Fitting a helical minibinder to a bacterial PIN family toxin

The site on this target, a putative PIN family toxin component of a bacterial toxin-antitoxin system, mixes oily and aromatic side chains with acidic and basic ones. A binder has to cover the nonpolar surface without stranding the charges beside it.

Target sequence: MKVVLDSNIYIAAFSSRGLCSSLFELCLDSTTILISEHIISEVSKNLIKKIKLPADKTNDIIIYLREQCIVKGYKKLSEKVCRDADDDNILALACDNRADYIITGDKDLLVLKKFDLIPIIDPREFWIIIKSKEGNSKNTMN

Starting binder sequence: QKKKYKKLKKLFKKFQKQFQNFIKNNGDNNNDDDDDKFAQKFIANFEDMLKRRVKRLMEKQKKKKQKQ

Co-folded model of the target and the binder:
Amino acid sequence: MKVVLDSNIYIAAFSSRGLCSSLFELCLDSTTILISEHIISEVSKNLIKKIKLPADKTNDIIIYLREQCIVKGYKKLSEKVCRDADDDNILALACDNRADYIITGDKDLLVLKKFDLIPIIDPREFWIIIKSKEGNSKNTMN
Amino acid sequence: QKKKYKKLKKLFKKFQKQFQNFIKNNGDNNNDDDDDKFAQKFIANFEDMLKRRVKRLMEKQKKKKQKQ
Repeated sequence: MKVVLDSNIYIAAFSSRGLCSSLFELCLDSTTILISEHIISEVSKNLIKKIKLPADKTNDIIIYLREQCIVKGYKKLSEKVCRDADDDNILALACDNRADYIITGDKDLLVLKKFDLIPIIDPREFWIIIKSKEGNSKNTMN
Repeated sequence: QKKKYKKLKKLFKKFQKQFQNFIKNNGDNNNDDDDDKFAQKFIANFEDMLKRRVKRLMEKQKKKKQKQ
């Protein structure tokens, strides 16, 4: 299973224990996380500008992402889809690399529901889906 | 993988050492105390997650050896 997480999912996962941190850790064990240089750049910008981390800490977090995720290039979309052009980069990554899910909290992406047959879902919805798949092999009688 | 575990363990130790230096350098910042506390909390949470990942990979290695 191949998944794309938007940059804000990583920031939330690293900022506190909760749904996003649990989801990220589960994805490391059970999925292939696809990441692009664009997503890495957005994470780096958020770490420096919003979280105000020093550059050496930011670099170490980026090294971690590069080692745990699969860095992929992608072909740009032929047309604009989203209000924000940065969101089109998320769609392009997923489409060009045949991701199974796009996980995001961004309502501008979520409103699409799917793109190129790839579901666009929030972290809570994906958590339910992946936990359900773990349970399917344990059907009881009845 | 053993190679992935070794790389992650090295990153954790480097991150842990640098975090101690960060706390020392920013402990007396009187500019905006909430921003420094937010950054310190973020770094601590990431370090804890990194530690959990190192433990998880070590456990997976032990499980694979015992099943073979």

Every structure here is computed, and each outcome is a prediction drawn from the modelled interface, with nothing measured. The 68-residue binder meets the target with two helices. Each candidate adds mutations to the reference, the best design so far, and is compared with it. Mutations always name binder residues, and target residues are marked as such.

K14Q/F15Y, in the first helix, is predicted to be harmful. The salt bridge from position 14 to target D60 becomes a hydrogen bond, and Y15 loses the hold that F15 has on target K57 and D60. Either change could be responsible, and neither is kept.

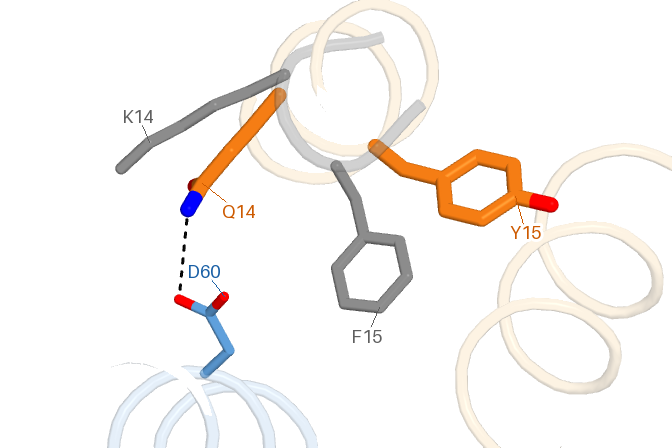
K14Q/F15Y near target D60, with the old binder laid onto the new pose, old side chains in gray, new ones in orange and target residues in blue. Here and below, any dashes link polar atoms that lie close in one sampled model; some don't hold up in repeat predictions, and the text doesn't count them.

With L11M/F46A, predicted affinity decreases sharply, and the binder can no longer be placed reliably. In the reference, L11 lies against target D60, I63 and Y64, while F46 in the second helix meets target F14, I61 and Y64. Removing the ring plausibly leaves a hydrophobic gap, although methionine may share the blame.

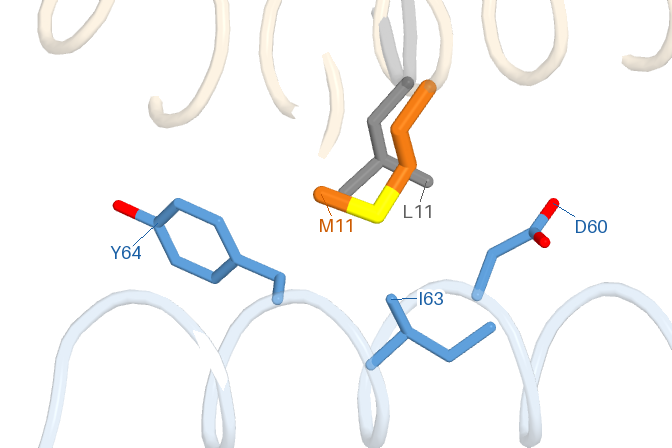
L11M beside target D60, I63 and Y64.

K7E/F46Y/K60Y underperforms badly in silico, also without a dependable binding mode. It puts an acid near target E67, adds a hydroxyl to the F46 ring in largely nonpolar surroundings, and removes the salt bridge from binder K60 to target D29. These possible costs cannot be separated.

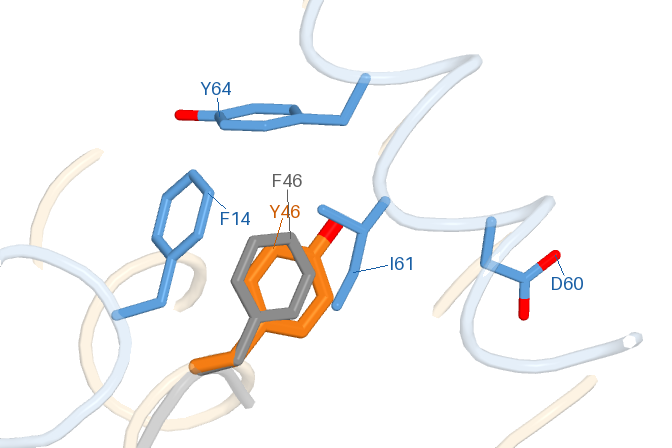
F46Y with target F14, D60, I61 and Y64.

F46Q/R52A is predicted to be very harmful, and the model finds no convincing complex. Glutamine offers a polar amide where a hydrophobic ring was. Alanine relieves the like-charge encounter between binder R52 and target R17, but also gives up a salt bridge to target E25.

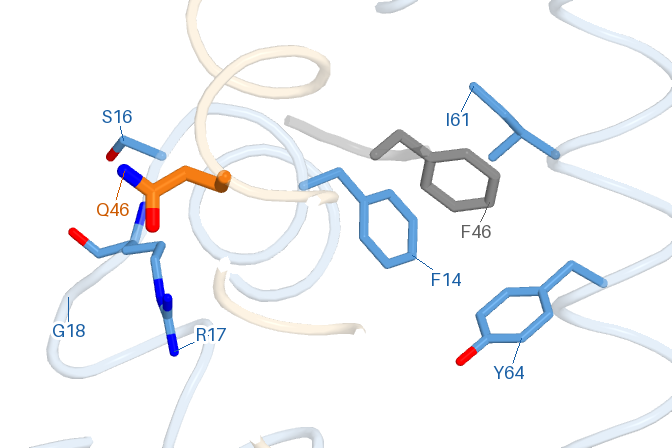
F46Q laid onto the earlier design's pose, near target F14, I61 and Y64.

L50A lowers predicted affinity. Alanine in this second-helix position still reaches target Y64, but elsewhere binder F15 loses its packing with target K57, and binder R52 with target R17. The larger leucine probably helps seat the helices, so it stays.

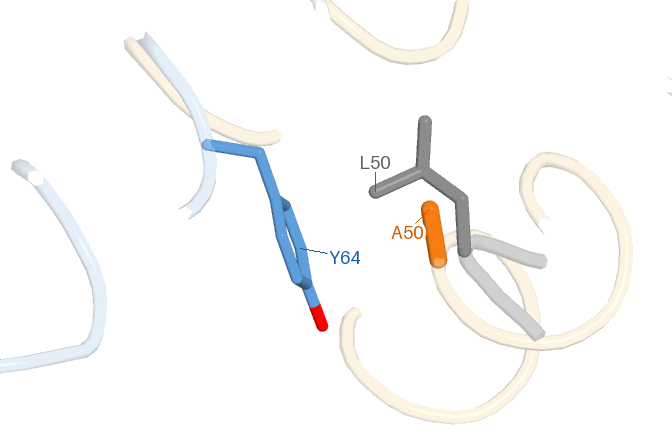
L50A next to target Y64.

K9R is predicted to be harmless, with no gain to carry forward. Neither side chain engages the target consistently from this first-helix position, and the charge is unchanged.

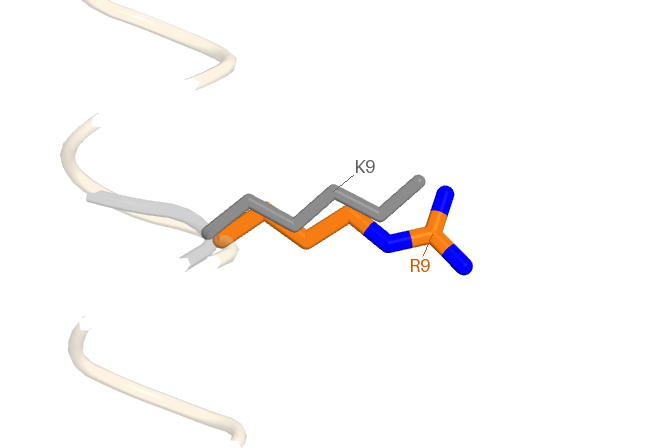
K9R, with no target residue close enough to draw.

For Q18L/F46H, predicted affinity falls steeply and the binder's placement becomes uncertain. Q18 normally rests against target K57, and leucine removes its polar end. Histidine keeps a ring at 46, though a smaller, more polar one. F46 replacement is the common thread in the collapses so far, which suggests that its hydrophobic fit matters, although it never changes alone.

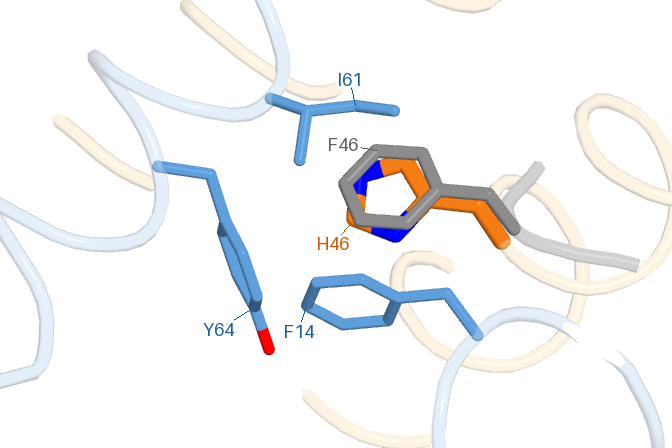
F46H among target F14, I61 and Y64.

K4L outperforms the reference in silico. Near the start of the first helix, the lysine lies against target Q68, whereas leucine leans on target E67, and binder R53 gains packing with Q68. A nonpolar side chain may let this edge settle more snugly. This candidate becomes the reference.

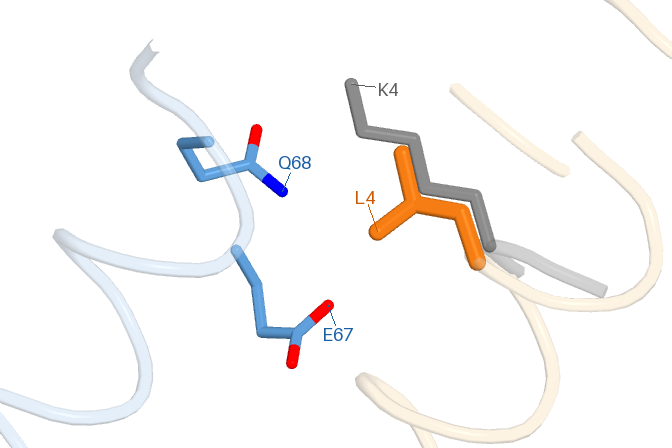
K4L with target E67 and Q68.

Q18S/F19L leaves predicted affinity about the same. Serine exchanges the glutamine's packing against target K57 for a hydrogen bond, apparently an even trade, and position 19 only grazes K57 with either side chain. The reference stands.

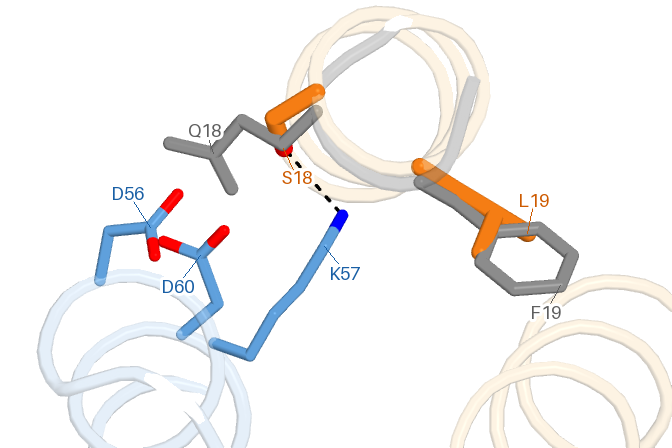
Q18S/F19L near target D56, K57 and D60.

F38S is predicted to be harmless and is not adopted. The second-helix phenylalanine covers target I51, while serine makes no lasting contact. That aromatic contact seems dispensable, perhaps because binder F42 also covers I51.

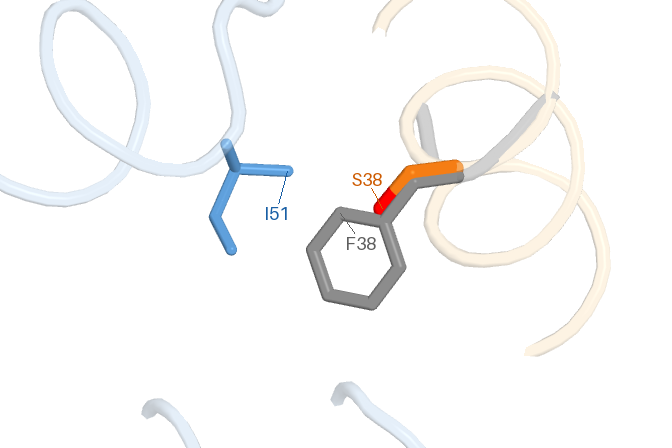
F38S beside target I51.

F38Q/I43M performs on a par with the reference in silico. Glutamine hydrogen bonds to the backbone of target K50 instead of covering I51. Methionine keeps the isoleucine's contacts with target L53 and K57, and binder F42 now also reaches target I61. The new contacts bring no clear advantage, so the reference is unchanged.

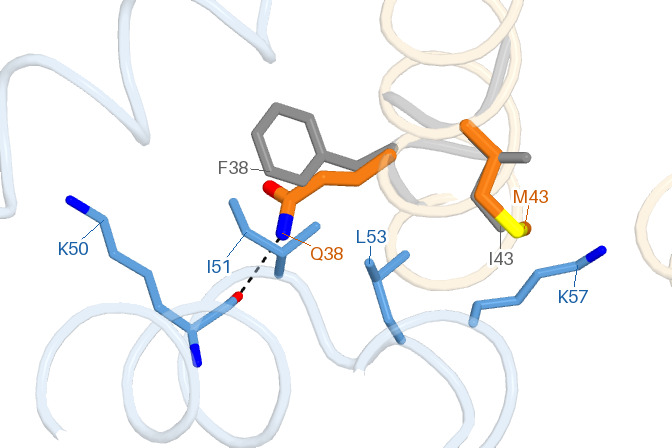
F38Q/I43M with target K50, I51, L53 and K57.

L4F/F42Q/K60E is predicted to be severely harmful, leaving no trustworthy pose. F42 normally nestles among target F14, S15, L47, I51 and L53, a mostly oily pocket that should suit glutamine poorly. K60E also turns attraction to target D29 into likely repulsion, and L4F adds bulk near target E67. No one mutation can be singled out.

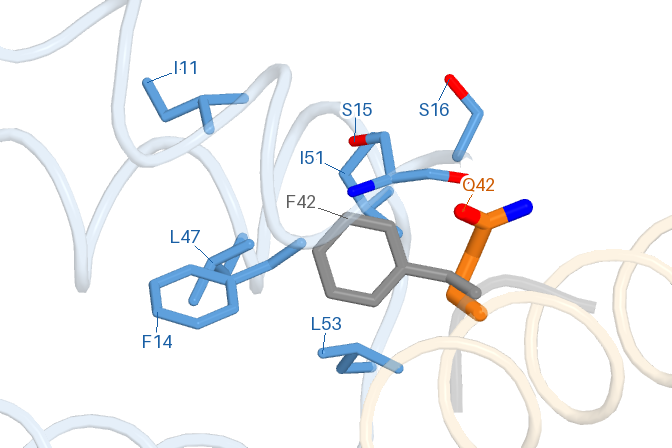
F42Q among target F14, S15, L47, I51 and L53.

With Q18S/F38Q/I43M, predicted affinity increases. S18 hydrogen bonds to target D56 and K57, including a backbone bond to K57, while binder F15 loses its own backbone bond there. Q38 again bonds to the backbone of target K50, and M43 lies along target L53 and K57. These mutations made no difference in their earlier groupings, so the benefit appears to depend on the combination. All three enter the reference.

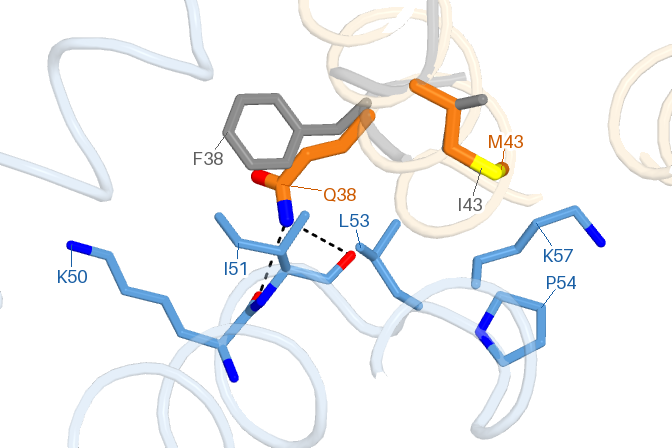
F38Q/I43M alongside target K50, I51, L53, P54 and K57.

S18Y/R53H underperforms by a wide margin in silico. Tyrosine rests on target P54 and K57 but forfeits the serine's hydrogen bonds. Histidine, in the second helix, bonds to target Y64 but loses the arginine's salt bridge to target D29 and hydrogen bond to Q68. Nearby packing also rearranges, including the loss of binder F22 against target P54. The new ring contacts seem a poor substitute for the lost polar ones.

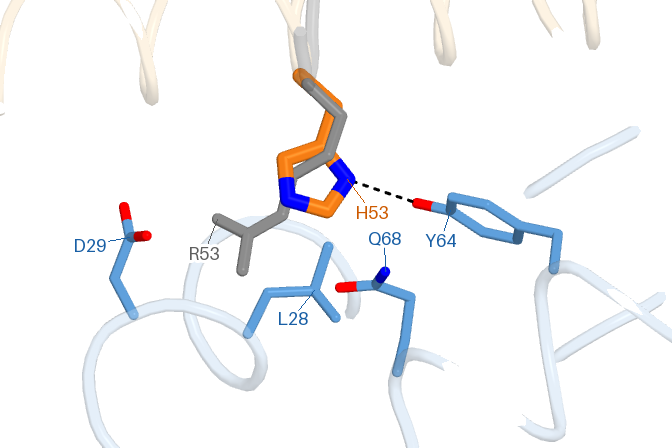
R53H with target L28, D29, Y64 and Q68.

F19L alone is predicted to be neutral. Leucine, like phenylalanine, merely brushes target K57, so the interface probably asks little of this position. The reference keeps F19.

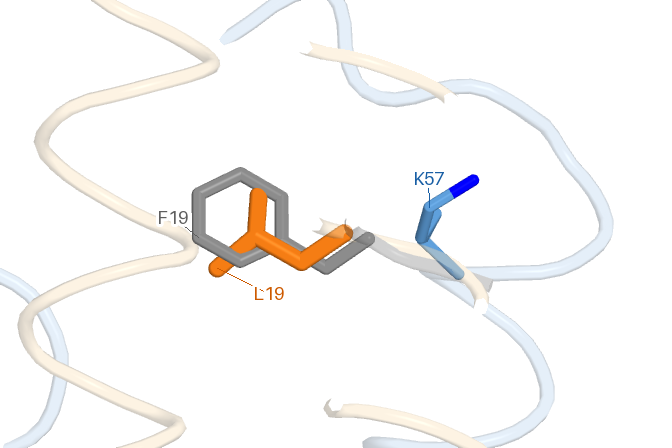
F19L near target K57.

K14H/F15W/K60V produces no clear change in predicted affinity and is set aside. H14 hydrogen bonds to target D60 in place of the salt bridge, V60 lets go of target D29, and binder L11 slips off target I63. Tryptophan keeps the contacts of F15, reaches target I61 and restores the backbone bond to K57. Gains may offset losses, but the model evidently tolerates a larger ring at 15 and the absence of these salt bridges.

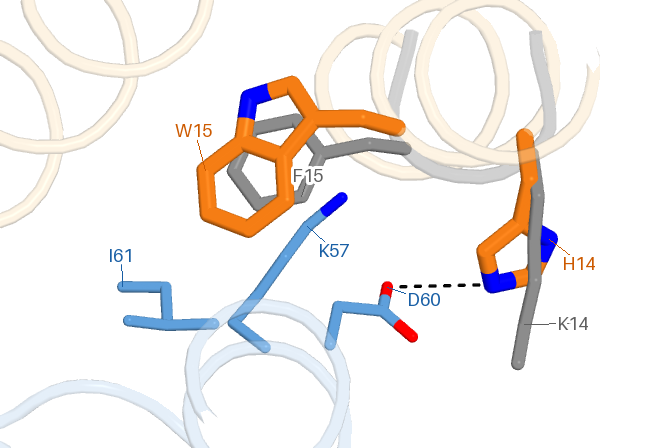
K14H/F15W with target K57, D60 and I61.

L8T/F19L is predicted to be helpful and becomes the reference. Threonine trades the leucine's contact with target Y64 for a hydrogen bond to target Q68, and binder R53 shifts its packing from Q68 to Y64. Binder K7 now lies against target E67 but loses its salt bridge there. L19 remains marginal and was neutral alone on the same reference, so T8 is the likelier source of the gain.

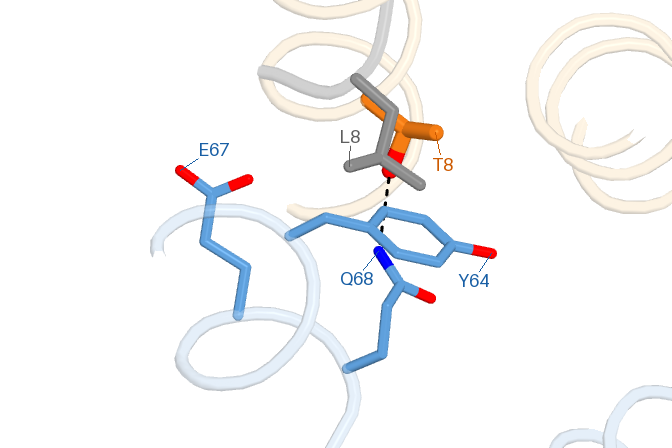
L8T with target Y64, E67 and Q68.

The best design overall carries K4L/L8T/Q18S/F19L/F38Q/I43M. It far outperforms the starting binder in silico, and its interface is modelled with confidence.

Final binder sequence: QKKLYKKTKKLFKKFQKSLQNFIKNNGDNNNDDDDDKQAQKFMANFEDMLKRRVKRLMEKQKKKKQKQ

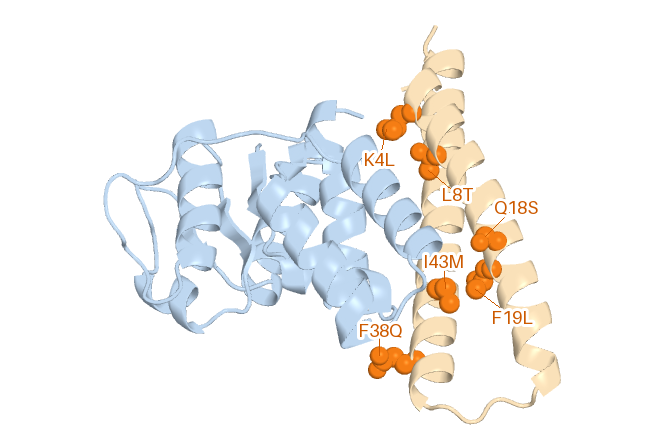
The final complex, with the target in pale blue, the binder in pale orange and side chains that differ from the start as orange spheres.

For this target, the predictions favor a hydrophobic center on the binder's second helix: F42 toward target F14, L47, I51 and L53, F46 toward target F14, I61 and Y64, M49 toward target F14 and F24, and L50 against target Y64. The first helix adds L11 over target I63 and Y64, and phenylalanine, or possibly tryptophan, at 15 beside target K57 and D60.

Around that center, they favor small hydroxyl side chains, with T8 bonding to target Q68 and S18 to target D56 and K57, the latter in company with Q38 and M43. Leucine is preferred to lysine at 4, although it has no steady contact in the final model. Basic binder residues meet the acidic rim, with R52 facing target E25, R53, R56 and K60 facing target D29, and K14 facing target D60. The salt bridges from 14 and 60 appear negotiable, and positions 9, 19 and 38 tolerate the changes tried.

The predictions argue against trimming L50, putting smaller or more polar residues at 42 or 46, and replacing S18 and R53 together with rings. Only the warning about L50 rests on a single mutation, and the others are inferred from combinations.